# Notebook: a designed minibinder against a PemK/MazF-family toxin

The target was a type II toxin-antitoxin system PemK/MazF family toxin from Paenibacillus; the sequence shown may be a single domain of it.

Target sequence: MTRSIGTRYCRGDIWVAKFSYYEDPTQYKMRPVIIISNDMLNESDDVIILAPITSARPRNDYDVVIDYWEDAGLDRASCIRVSKLTSFHKTFLKVKIGTLQSTDLESVLRVASSMFV

Starting binder, 74 residues: DEDERQMIDLAPFLRDLLIEAGNKELLKQMVEVLKSKLSSKDKFSELRKILFKFMAQNGGGGDDDDDDMFPFNQ

The two are predicted to dock like this:
Amino acid sequence: MTRSIGTRYCRGDIWVAKFSYYEDPTQYKMRPVIIISNDMLNESDDVIILAPITSARPRNDYDVVIDYWEDAGLDRASCIRVSKLTSFHKTFLKVKIGTLQSTDLESVLRVASSMFV
Amino acid sequence: DEDERQMIDLAPFLRDLLIEAGNKELLKQMVEVLKSKLSSKDKFSELRKILFKFMAQNGGGGDDDDDDMFPFNQ
Repeated sequence: MTRSIGTRYCRGDIWVAKFSYYEDPTQYKMRPVIIISNDMLNESDDVIILAPITSARPRNDYDVVIDYWEDAGLDRASCIRVSKLTSFHKTFLKVKIGTLQSTDLESVLRVASSMFV
Repeated sequence: DEDERQMIDLAPFLRDLLIEAGNKELLKQMVEVLKSKLSSKDKFSELRKILFKFMAQNGGGGDDDDDDMFPFNQ
């Protein structure tokens, strides 16, 4: 009962997506991203809201350090650039590689909410 | 279960990615994982490591330039 047709894209899931350079769109790399939009929206819409994950250091207060990156399925210490929220069509997401631990997800959602107050 | 589902999704994606890139070494490592006696959970973990190795080779290492990039779907 844990999976129905409409539950493939869950909040807190980490997927790999393809990103291209603005200066040269023929160049790309695969990057991890986190789904921020809630499960109800993800099921009902073709588009989801996500934020990129980076191994670079946090640059500002809207970069959330992932405390439990290994448990989440990442290969190194990472943070989420919450201010880079992006809406993508679901087909952009290629493969799920992990899921944030609940305390890390709570931190992300708190920062995401704070951006709008 | 979730481990088996993750393998079913990851393996074909990674295979096609490595074939398209012509990365014979990582493809060989992938085949060795798939032939192994590892559990589905451990196979998924090993394939995920191969995926991260591929991403590091293609500019995804320790340096990050995400401000210059946009999402791309083909």

The structures here were computed, and the effect of each mutation was inferred from how a structure-prediction model rated the interface; nothing was measured. Each round altered the reference, meaning the best design so far.

In the starting model, the binder met the target in three places. Helix 1 lay near target R8, M30 and the K94–V95 strand: binder D9 formed a salt bridge with R8, while L10 and F13 covered V95. Helix 3 sat over target G73–D75 and I97, using R48 and F52. The C-terminal tail, M69 to N73, ran along target K18–Y22 and reached F88 and F92. Just before it, acidic D66 and D67 faced target R31, R59, R81 and K84.

## Round 1: R5Q/L51I/F52L

R5, on helix 1, sat near target R3, a like charge. On helix 3, L51 only grazed V16, V95 and I97, while F52 lay against L74, D75 and I97. The triple mutant was predicted to bind as strongly as the reference, which therefore stayed. Q5 touched nothing consistently, I51 settled on V16, and L52 kept L74 and D75 but lost I97. These were mostly swaps of one greasy side chain for another, which may be why little changed.

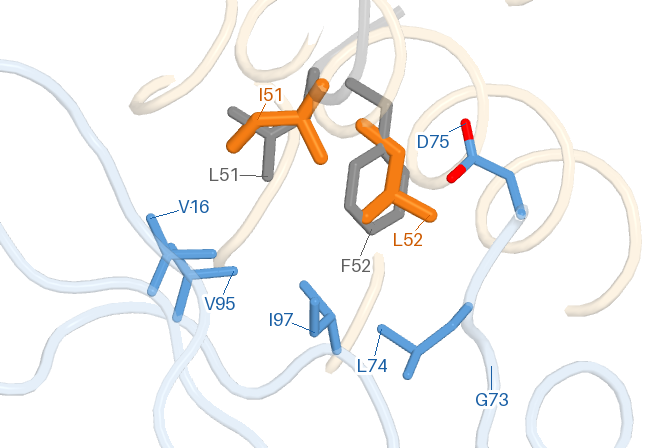
Close-up of F52L and L51I near target G73, L74, D75, V16, V95 and I97; old side chains are gray, new ones orange and target residues blue. In every panel, a dashed line is a polar contact in that particular model; some don't hold up in repeat predictions, and the text doesn't count them.

## Round 2: D9T/L10E/R48K

D9 held its salt bridge with target R8, and L10 covered V95. R48, on helix 3, hydrogen-bonded through its side chain to the backbone of G73 and I97 and lay against both. Checked in silico, the set looked like a binder downgrade, and the reference stayed. T9 made only slight contact with R8. E10 still lay on V95 and bonded to the backbone of K96; K48 kept its backbone bonds but no longer covered G73. Losing the negative charge opposite R8 is a likely contributor, though the three changes cannot be separated.

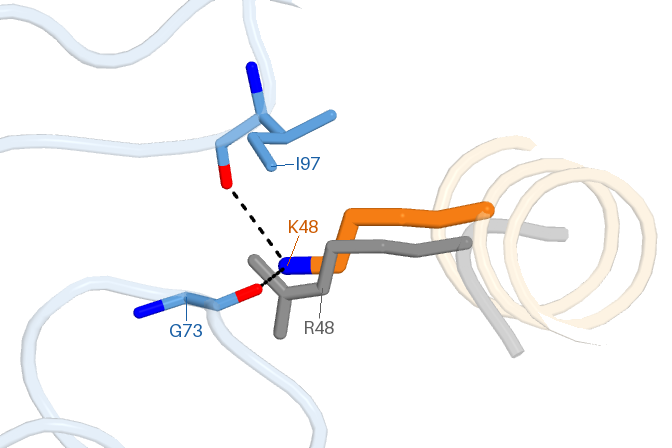
Close-up of R48K beside target G73 and I97.

## Round 3: D9S/M55F/F70L

D9 again gave up its partner R8. M55, on helix 3, rested on target M30; F70, in the tail strand, lay on Y22 and paired backbone to backbone with S20. The thing to know about this set is that the model expected it to leave the interaction alone, so the reference stayed. S9 lost the salt bridge, F55 covered V16 as well as M30, and L70 kept Y22 without the S20 pairing. The added aromatic surface at 55 may have offset the losses.

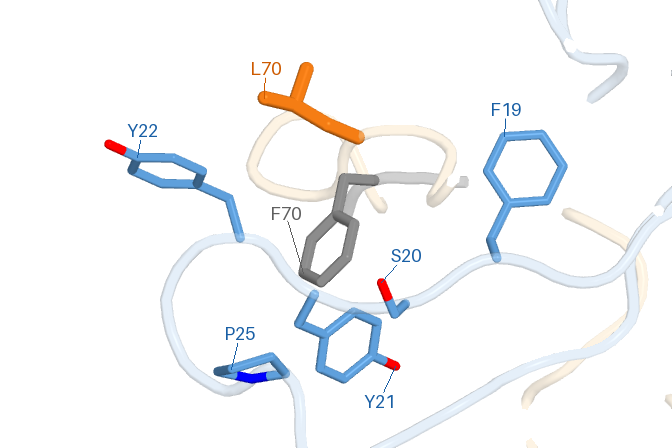
Close-up of F70L near target F19, S20, Y21, Y22 and P25.

## Round 4: E2W/R48Y/N73Y

E2, near the start of helix 1, had no consistent contact. R48 made its usual bonds to G73 and I97, and N73, near the end of the tail, lay against target F92. Outcome: the complex was predicted to be strongly destabilized, and the reference stayed. The model could not place this variant reliably, so its contacts cannot explain the result or single out a culprit.

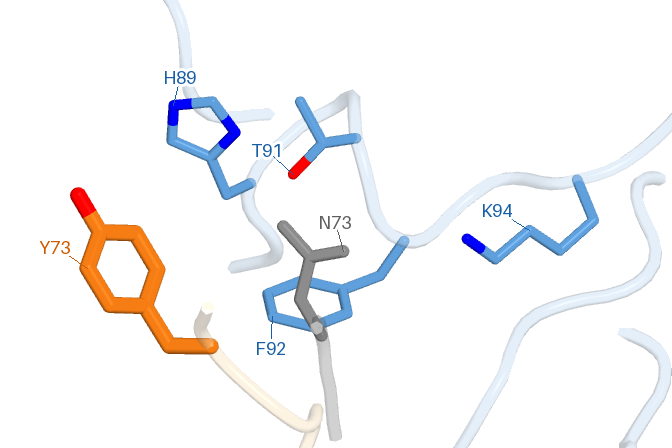
Close-up of N73Y near target H89, T91, F92 and K94.

## Round 5: R48Y/G61A/M69V

R48 was changed to tyrosine again. G61, in the loop before the tail, bonded through its backbone to target S55, and M69 covered F19, S20, Y21 and K29. This variant was predicted to bind far less strongly than the reference, which stayed. Y48 found the backbone of K96 and still covered I97, but A61 lost its bond and V69 was left with only a slight touch on K84. Valine is shorter than methionine, so lost tail contact is a plausible part of the drop.

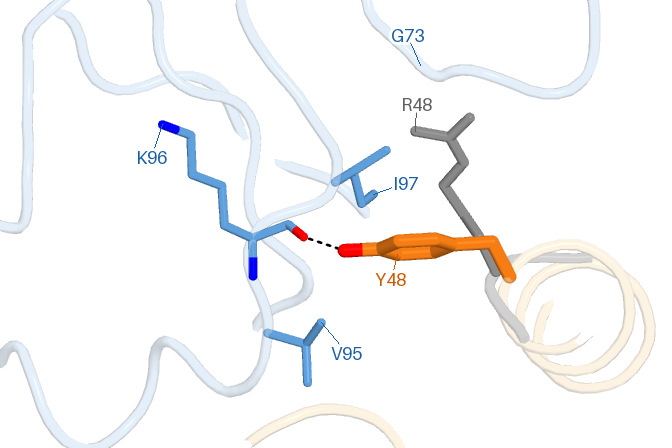
Close-up of R48Y near target G73, V95, K96 and I97.

## Round 6: D9M/L10Y/D64V

D9 paired with target R8, L10 covered V95, and loop residue D64 had no consistent partner. In silico this looked like a severe binder downgrade; the reference stayed. M9 contacted nothing reliably, Y10 spread over V95 and I97, and V64 grazed K29. An uncharged methionine cannot replace the salt bridge to R8, which may have contributed.

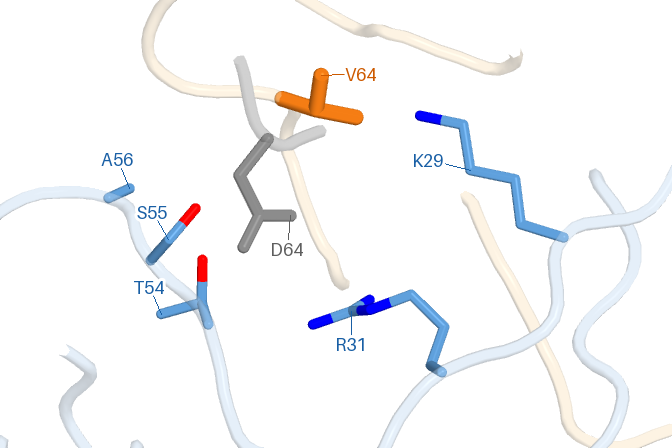
Close-up of D64V near target K29, R31, T54, S55 and A56.

## Round 7: E2Q/R48F/G61Y

E2 was idle, R48 held G73 and I97, and G61 offered only its backbone bond to S55. The thing to know about this combination is that it was predicted to weaken the interaction, so the reference stayed. Y61 gained a great deal, covering P32, I53, T54, S55 and R76 and hydrogen-bonding to S55 and S78. F48 covered V95 and I97 but lost every hydrogen bond R48 had made. That loss may have outweighed the gain at 61, though the round does not isolate either one.

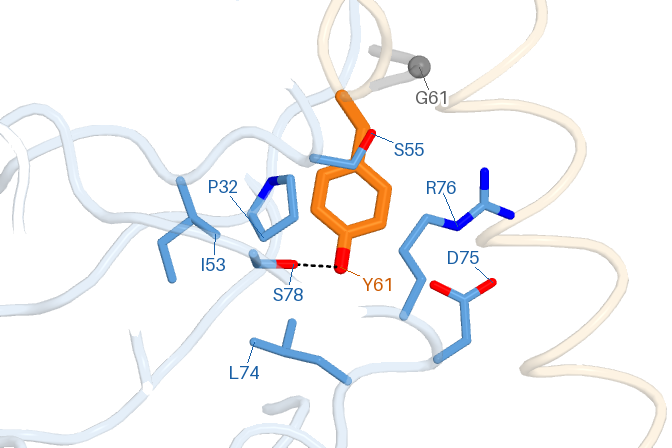
Close-up of G61Y, with the old binder laid onto the new pose, near target P32, I53, S55, L74, D75, R76 and S78.

## Round 8: R48M/D63N/P71A

R48 was tested once more, alongside loop residue D63, which had no consistent contact, and P71, which sat against target F19, F88 and F92. Outcome: the complex was predicted to be destabilized, and the reference stayed. M48 kept only I97, N63 brushed T54 and A56, and A71 lost all its contacts. Alanine is probably too small to fill the space proline had occupied among those aromatic rings.

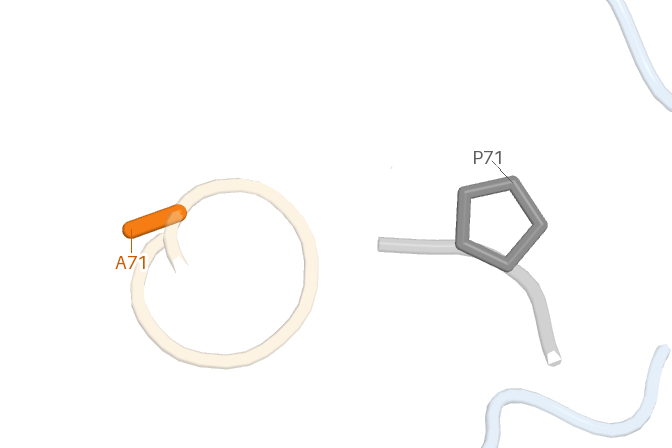
Close-up of P71A, with the old binder laid onto the new pose; no target residue is close enough to be drawn.

## Round 9: L51D/F52M/D67L

L51 lay lightly near V16, V95 and I97, F52 covered L74, D75 and I97, and D67 made salt bridges with target R59 and K84. The variant was predicted to bind far less strongly than the reference, which stayed. Its pose was unreliable, so no contacts can be read. A charge placed among greasy residues at 51 and a charge removed at 67 are both plausible problems, but neither was tested alone.

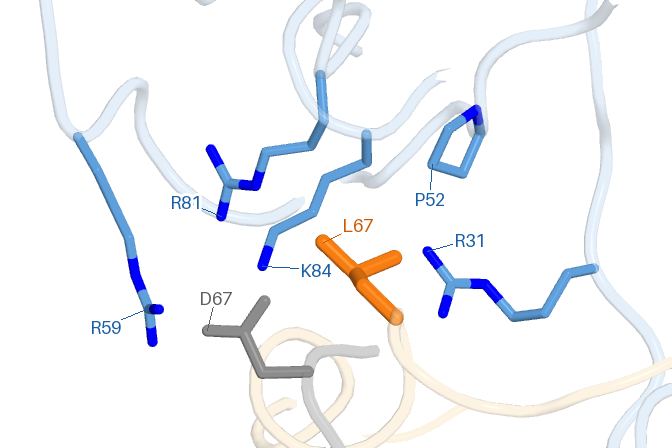
Close-up of D67L near target R31, P52, R59, R81 and K84.

## Round 10: R48T/F52N/D66E

R48 and F52 both served the G73–I97 region, while D66 made salt bridges with target R31 and R81. On the computer this looked like a binder downgrade, and the reference stayed. T48 kept I97 but lost the hydrogen bonds. N52 bonded to the backbone of G73 yet covered only D75, and E66 kept both salt bridges. With the charges at 66 preserved, the weaker helix 3 contacts are the likelier cause.

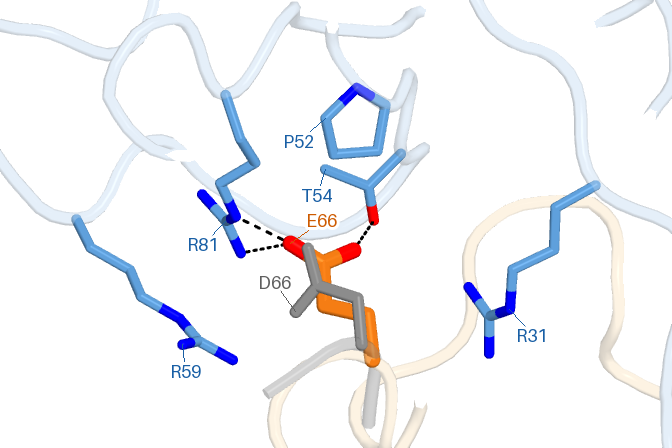
Close-up of D66E near target R31, P52, T54, R59 and R81.

## Round 11: R5D/D9E/F52M

R5 sat near target R3, D9 paired with R8, and F52 covered L74, D75 and I97. The thing to know about this set is that it was predicted to strengthen the interaction; all three mutations were carried into a new reference. E9 kept the salt bridge with R8, D5 had no consistent contact, and M52 held L74 and D75. M55 also reached V16, and P71 reached T86. Removing a positive charge near R3 may have helped, but the gain belongs to the set.

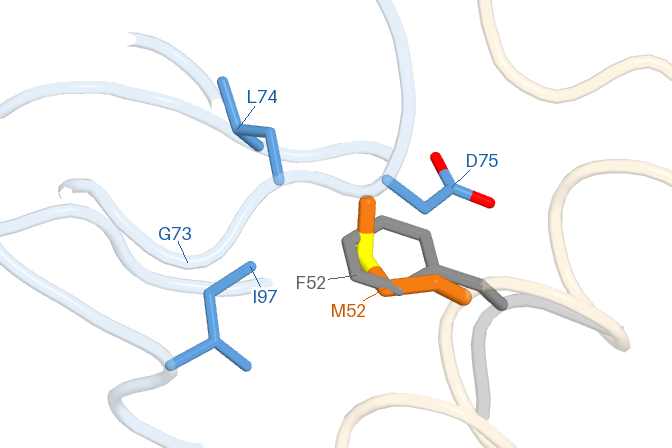
Close-up of F52M near target G73, L74, D75 and I97.

## Round 12: L10F/G61A/P71N

In the new reference, L10 covered V95, G61 grazed S55 and A56, and P71 lay on F19, T86 and F88. Outcome: a large predicted destabilization, so the round 11 design stayed as reference. F10 still covered V95 and A61 made only slight contacts, while N71 merely brushed Y21 and Y22. The pose shifted, and L17 lost M30. Polar asparagine is a poor match for the greasy pocket proline had used, a likely part of the loss.

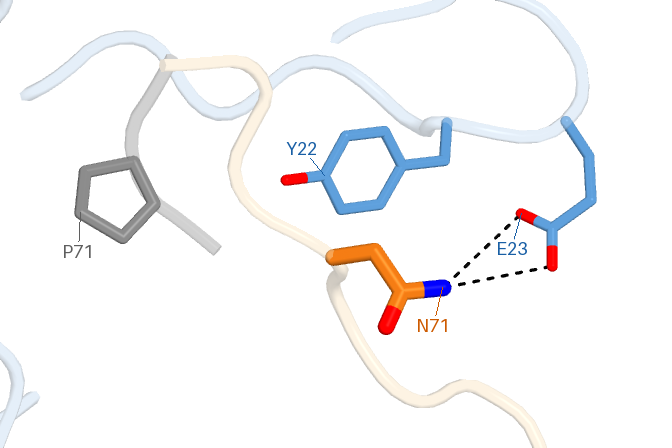
Close-up of P71N, with the old binder laid onto the new pose, near target Y22 and E23.

## Round 13: R48L/D66F/M69Y

R48 bonded to the backbone of I97, D66 held R31 and R81, and M69 covered F19, S20, Y21 and K29. The variant was predicted to bind far less strongly than the reference, which stayed. L48 kept only I97, F66 lay on F19, R31 and P52 without any salt bridge, and Y69 kept only Y21. The pose moved, and the tail lost backbone pairings at D68 and F70. Losing the acid opposite two arginines probably hurt.

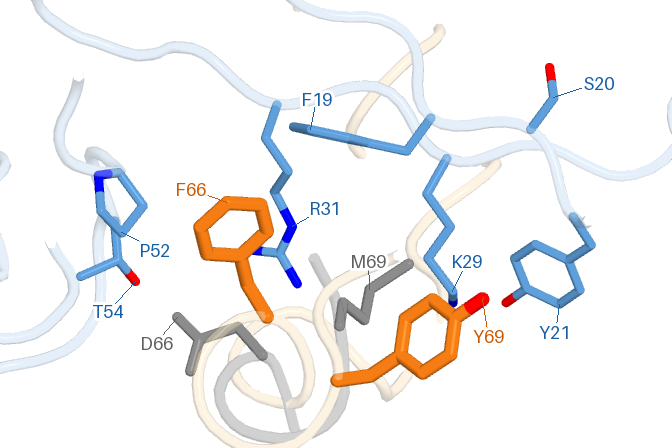
Close-up of M69Y and D66F near target F19, S20, Y21, K29, R31, P52 and T54.

## Round 14: D5R/G61Y/F72M

D5 had no consistent contact, G61 grazed S55 and A56, and F72 lay on S20 while pairing backbone to backbone with K18. In silico this looked like a binder upgrade, and all three mutations entered the reference, returning position 5 to arginine. Y61 covered P32, T54, S55 and R76, with backbone bonds to T54 and S55. M72 kept its pairing and covered K18, F19 and S20. R5 sat near R8, a like charge, so the added surface at 61 and 72 is the likelier source of the gain.

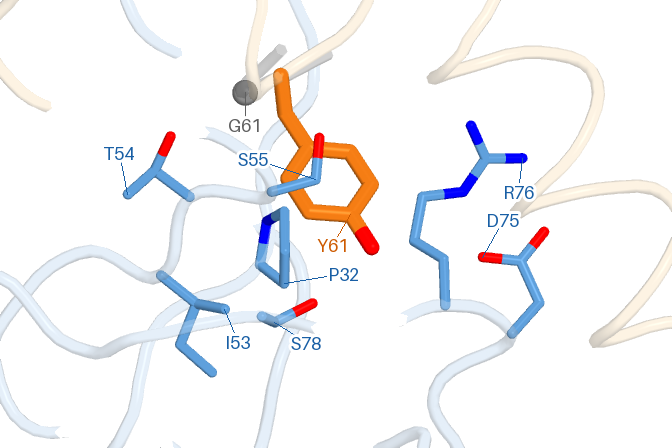
Close-up of G61Y near target P32, I53, T54, S55, D75, R76 and S78.

## Round 15: S40D/D63E/P71L

S40, on helix 3, and D63 had no consistent contacts; P71 lay on F19, T86 and F88. The thing to know about this set is that it was predicted to leave the interaction unchanged, so the reference stayed. D40 remained idle, E63 brushed S55 and A56, and L71 lost proline's contacts. M69 also let go of F19 and S20. The contacts suggest a loss, and they do not explain why none was predicted.

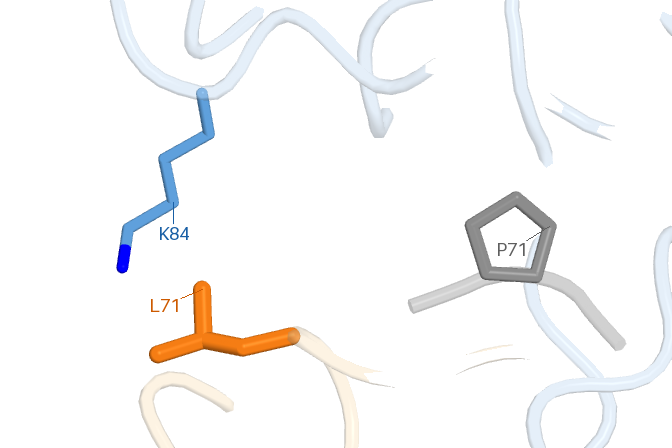
Close-up of P71L, with the old binder laid onto the new pose, near target K84.

## Round 16: E9Y/F13Y/P71R

E9 paired with target R8, F13 covered M30, K94 and V95, and P71 sat among F19, T86 and F88. Outcome: the complex was predicted to be strongly destabilized, and the reference stayed. Y13 kept all of F13's contacts, and R71 gained a salt bridge with target E23. Y9, however, lost R8 and only grazed K94 and V95. The missing charge pair at 9 is a reasonable suspect, as is the loss of proline's greasy contacts.

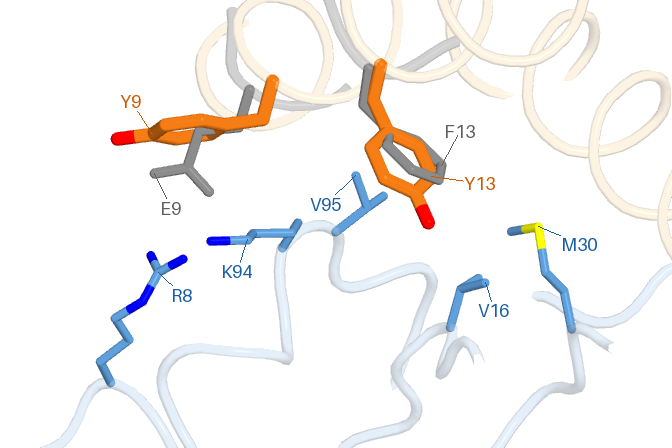
Close-up of F13Y and E9Y near target R8, V16, M30, K94 and V95.

## Round 17: Q6D/L51W/M69L

Q6 grazed K96, L51 lay lightly near V16, V95 and I97, and M69 covered F19, S20, Y21, Y28 and K29. The variant was predicted to bind far less strongly than the reference, which stayed. D6 still only grazed K96, W51 pressed on V16 and I97, and L69 lost S20 and Y28. L17 and M55 also lost contacts with M30, V16 and R31. Bulky tryptophan may have disturbed the neighboring helix contacts.

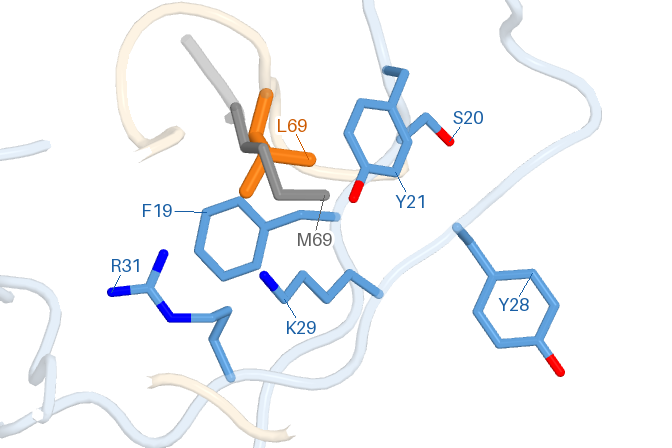
Close-up of M69L near target F19, S20, Y21, Y28, K29 and R31.

## The final design

The best design was the round 14 reference, which differs from the start by D9E, F52M, G61Y and F72M. It was predicted to bind better than the starting design, with a confidently modelled interface.

Final binder: DEDERQMIELAPFLRDLLIEAGNKELLKQMVEVLKSKLSSKDKFSELRKILMKFMAQNGGYGDDDDDDMFPMNQ

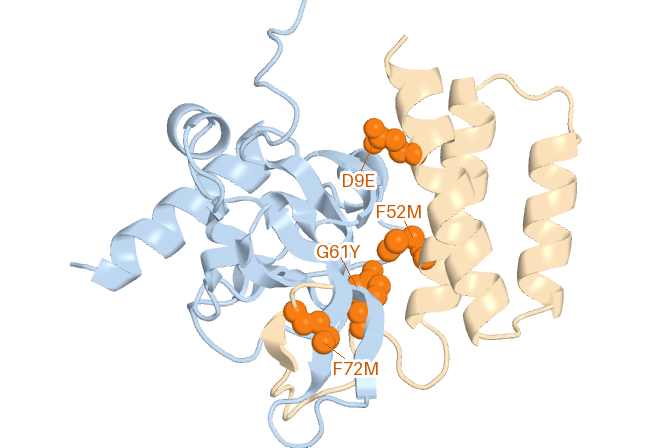
The whole final complex, target pale blue and binder pale orange, with the side chains that differ from the start as orange spheres.

## What this target wants from a binder

The predictions favor an acid at binder position 9, facing target R8. Glutamate was in an improved set, although serine appeared in a neutral one, so the charge helps without being proven essential. Leucine at 10 and phenylalanine at 13 suit the M30–V95 surface; no replacement tried there appeared in a set that held level.

At 48, keep arginine, whose side chain reaches the backbone of I97. Lysine, threonine, methionine, leucine, phenylalanine and tyrosine all appeared only in weaker sets, always with other changes. Position 52 favors a flexible greasy residue such as methionine; leucine was tolerated in a neutral set.

At 61, a large aromatic can cover P32, T54, S55 and R76, but tyrosine's benefit appeared only where R48 was kept. Acids at 66 and 67 suit the target's basic patch of R31, R59, R81 and K84. In the tail, methionine is favored at 69 over valine, leucine or tyrosine, and it also did well at 72. Proline at 71 fits among F19, T86 and F88; leucine held level there, while alanine, asparagine and arginine came with losses.

What to avoid, then, is removing the acids that face target arginines, trading R48 for a side chain that cannot keep its backbone bonds, and trimming the greasy tail. Because mutations were always tested in groups, these remain leanings, not rules.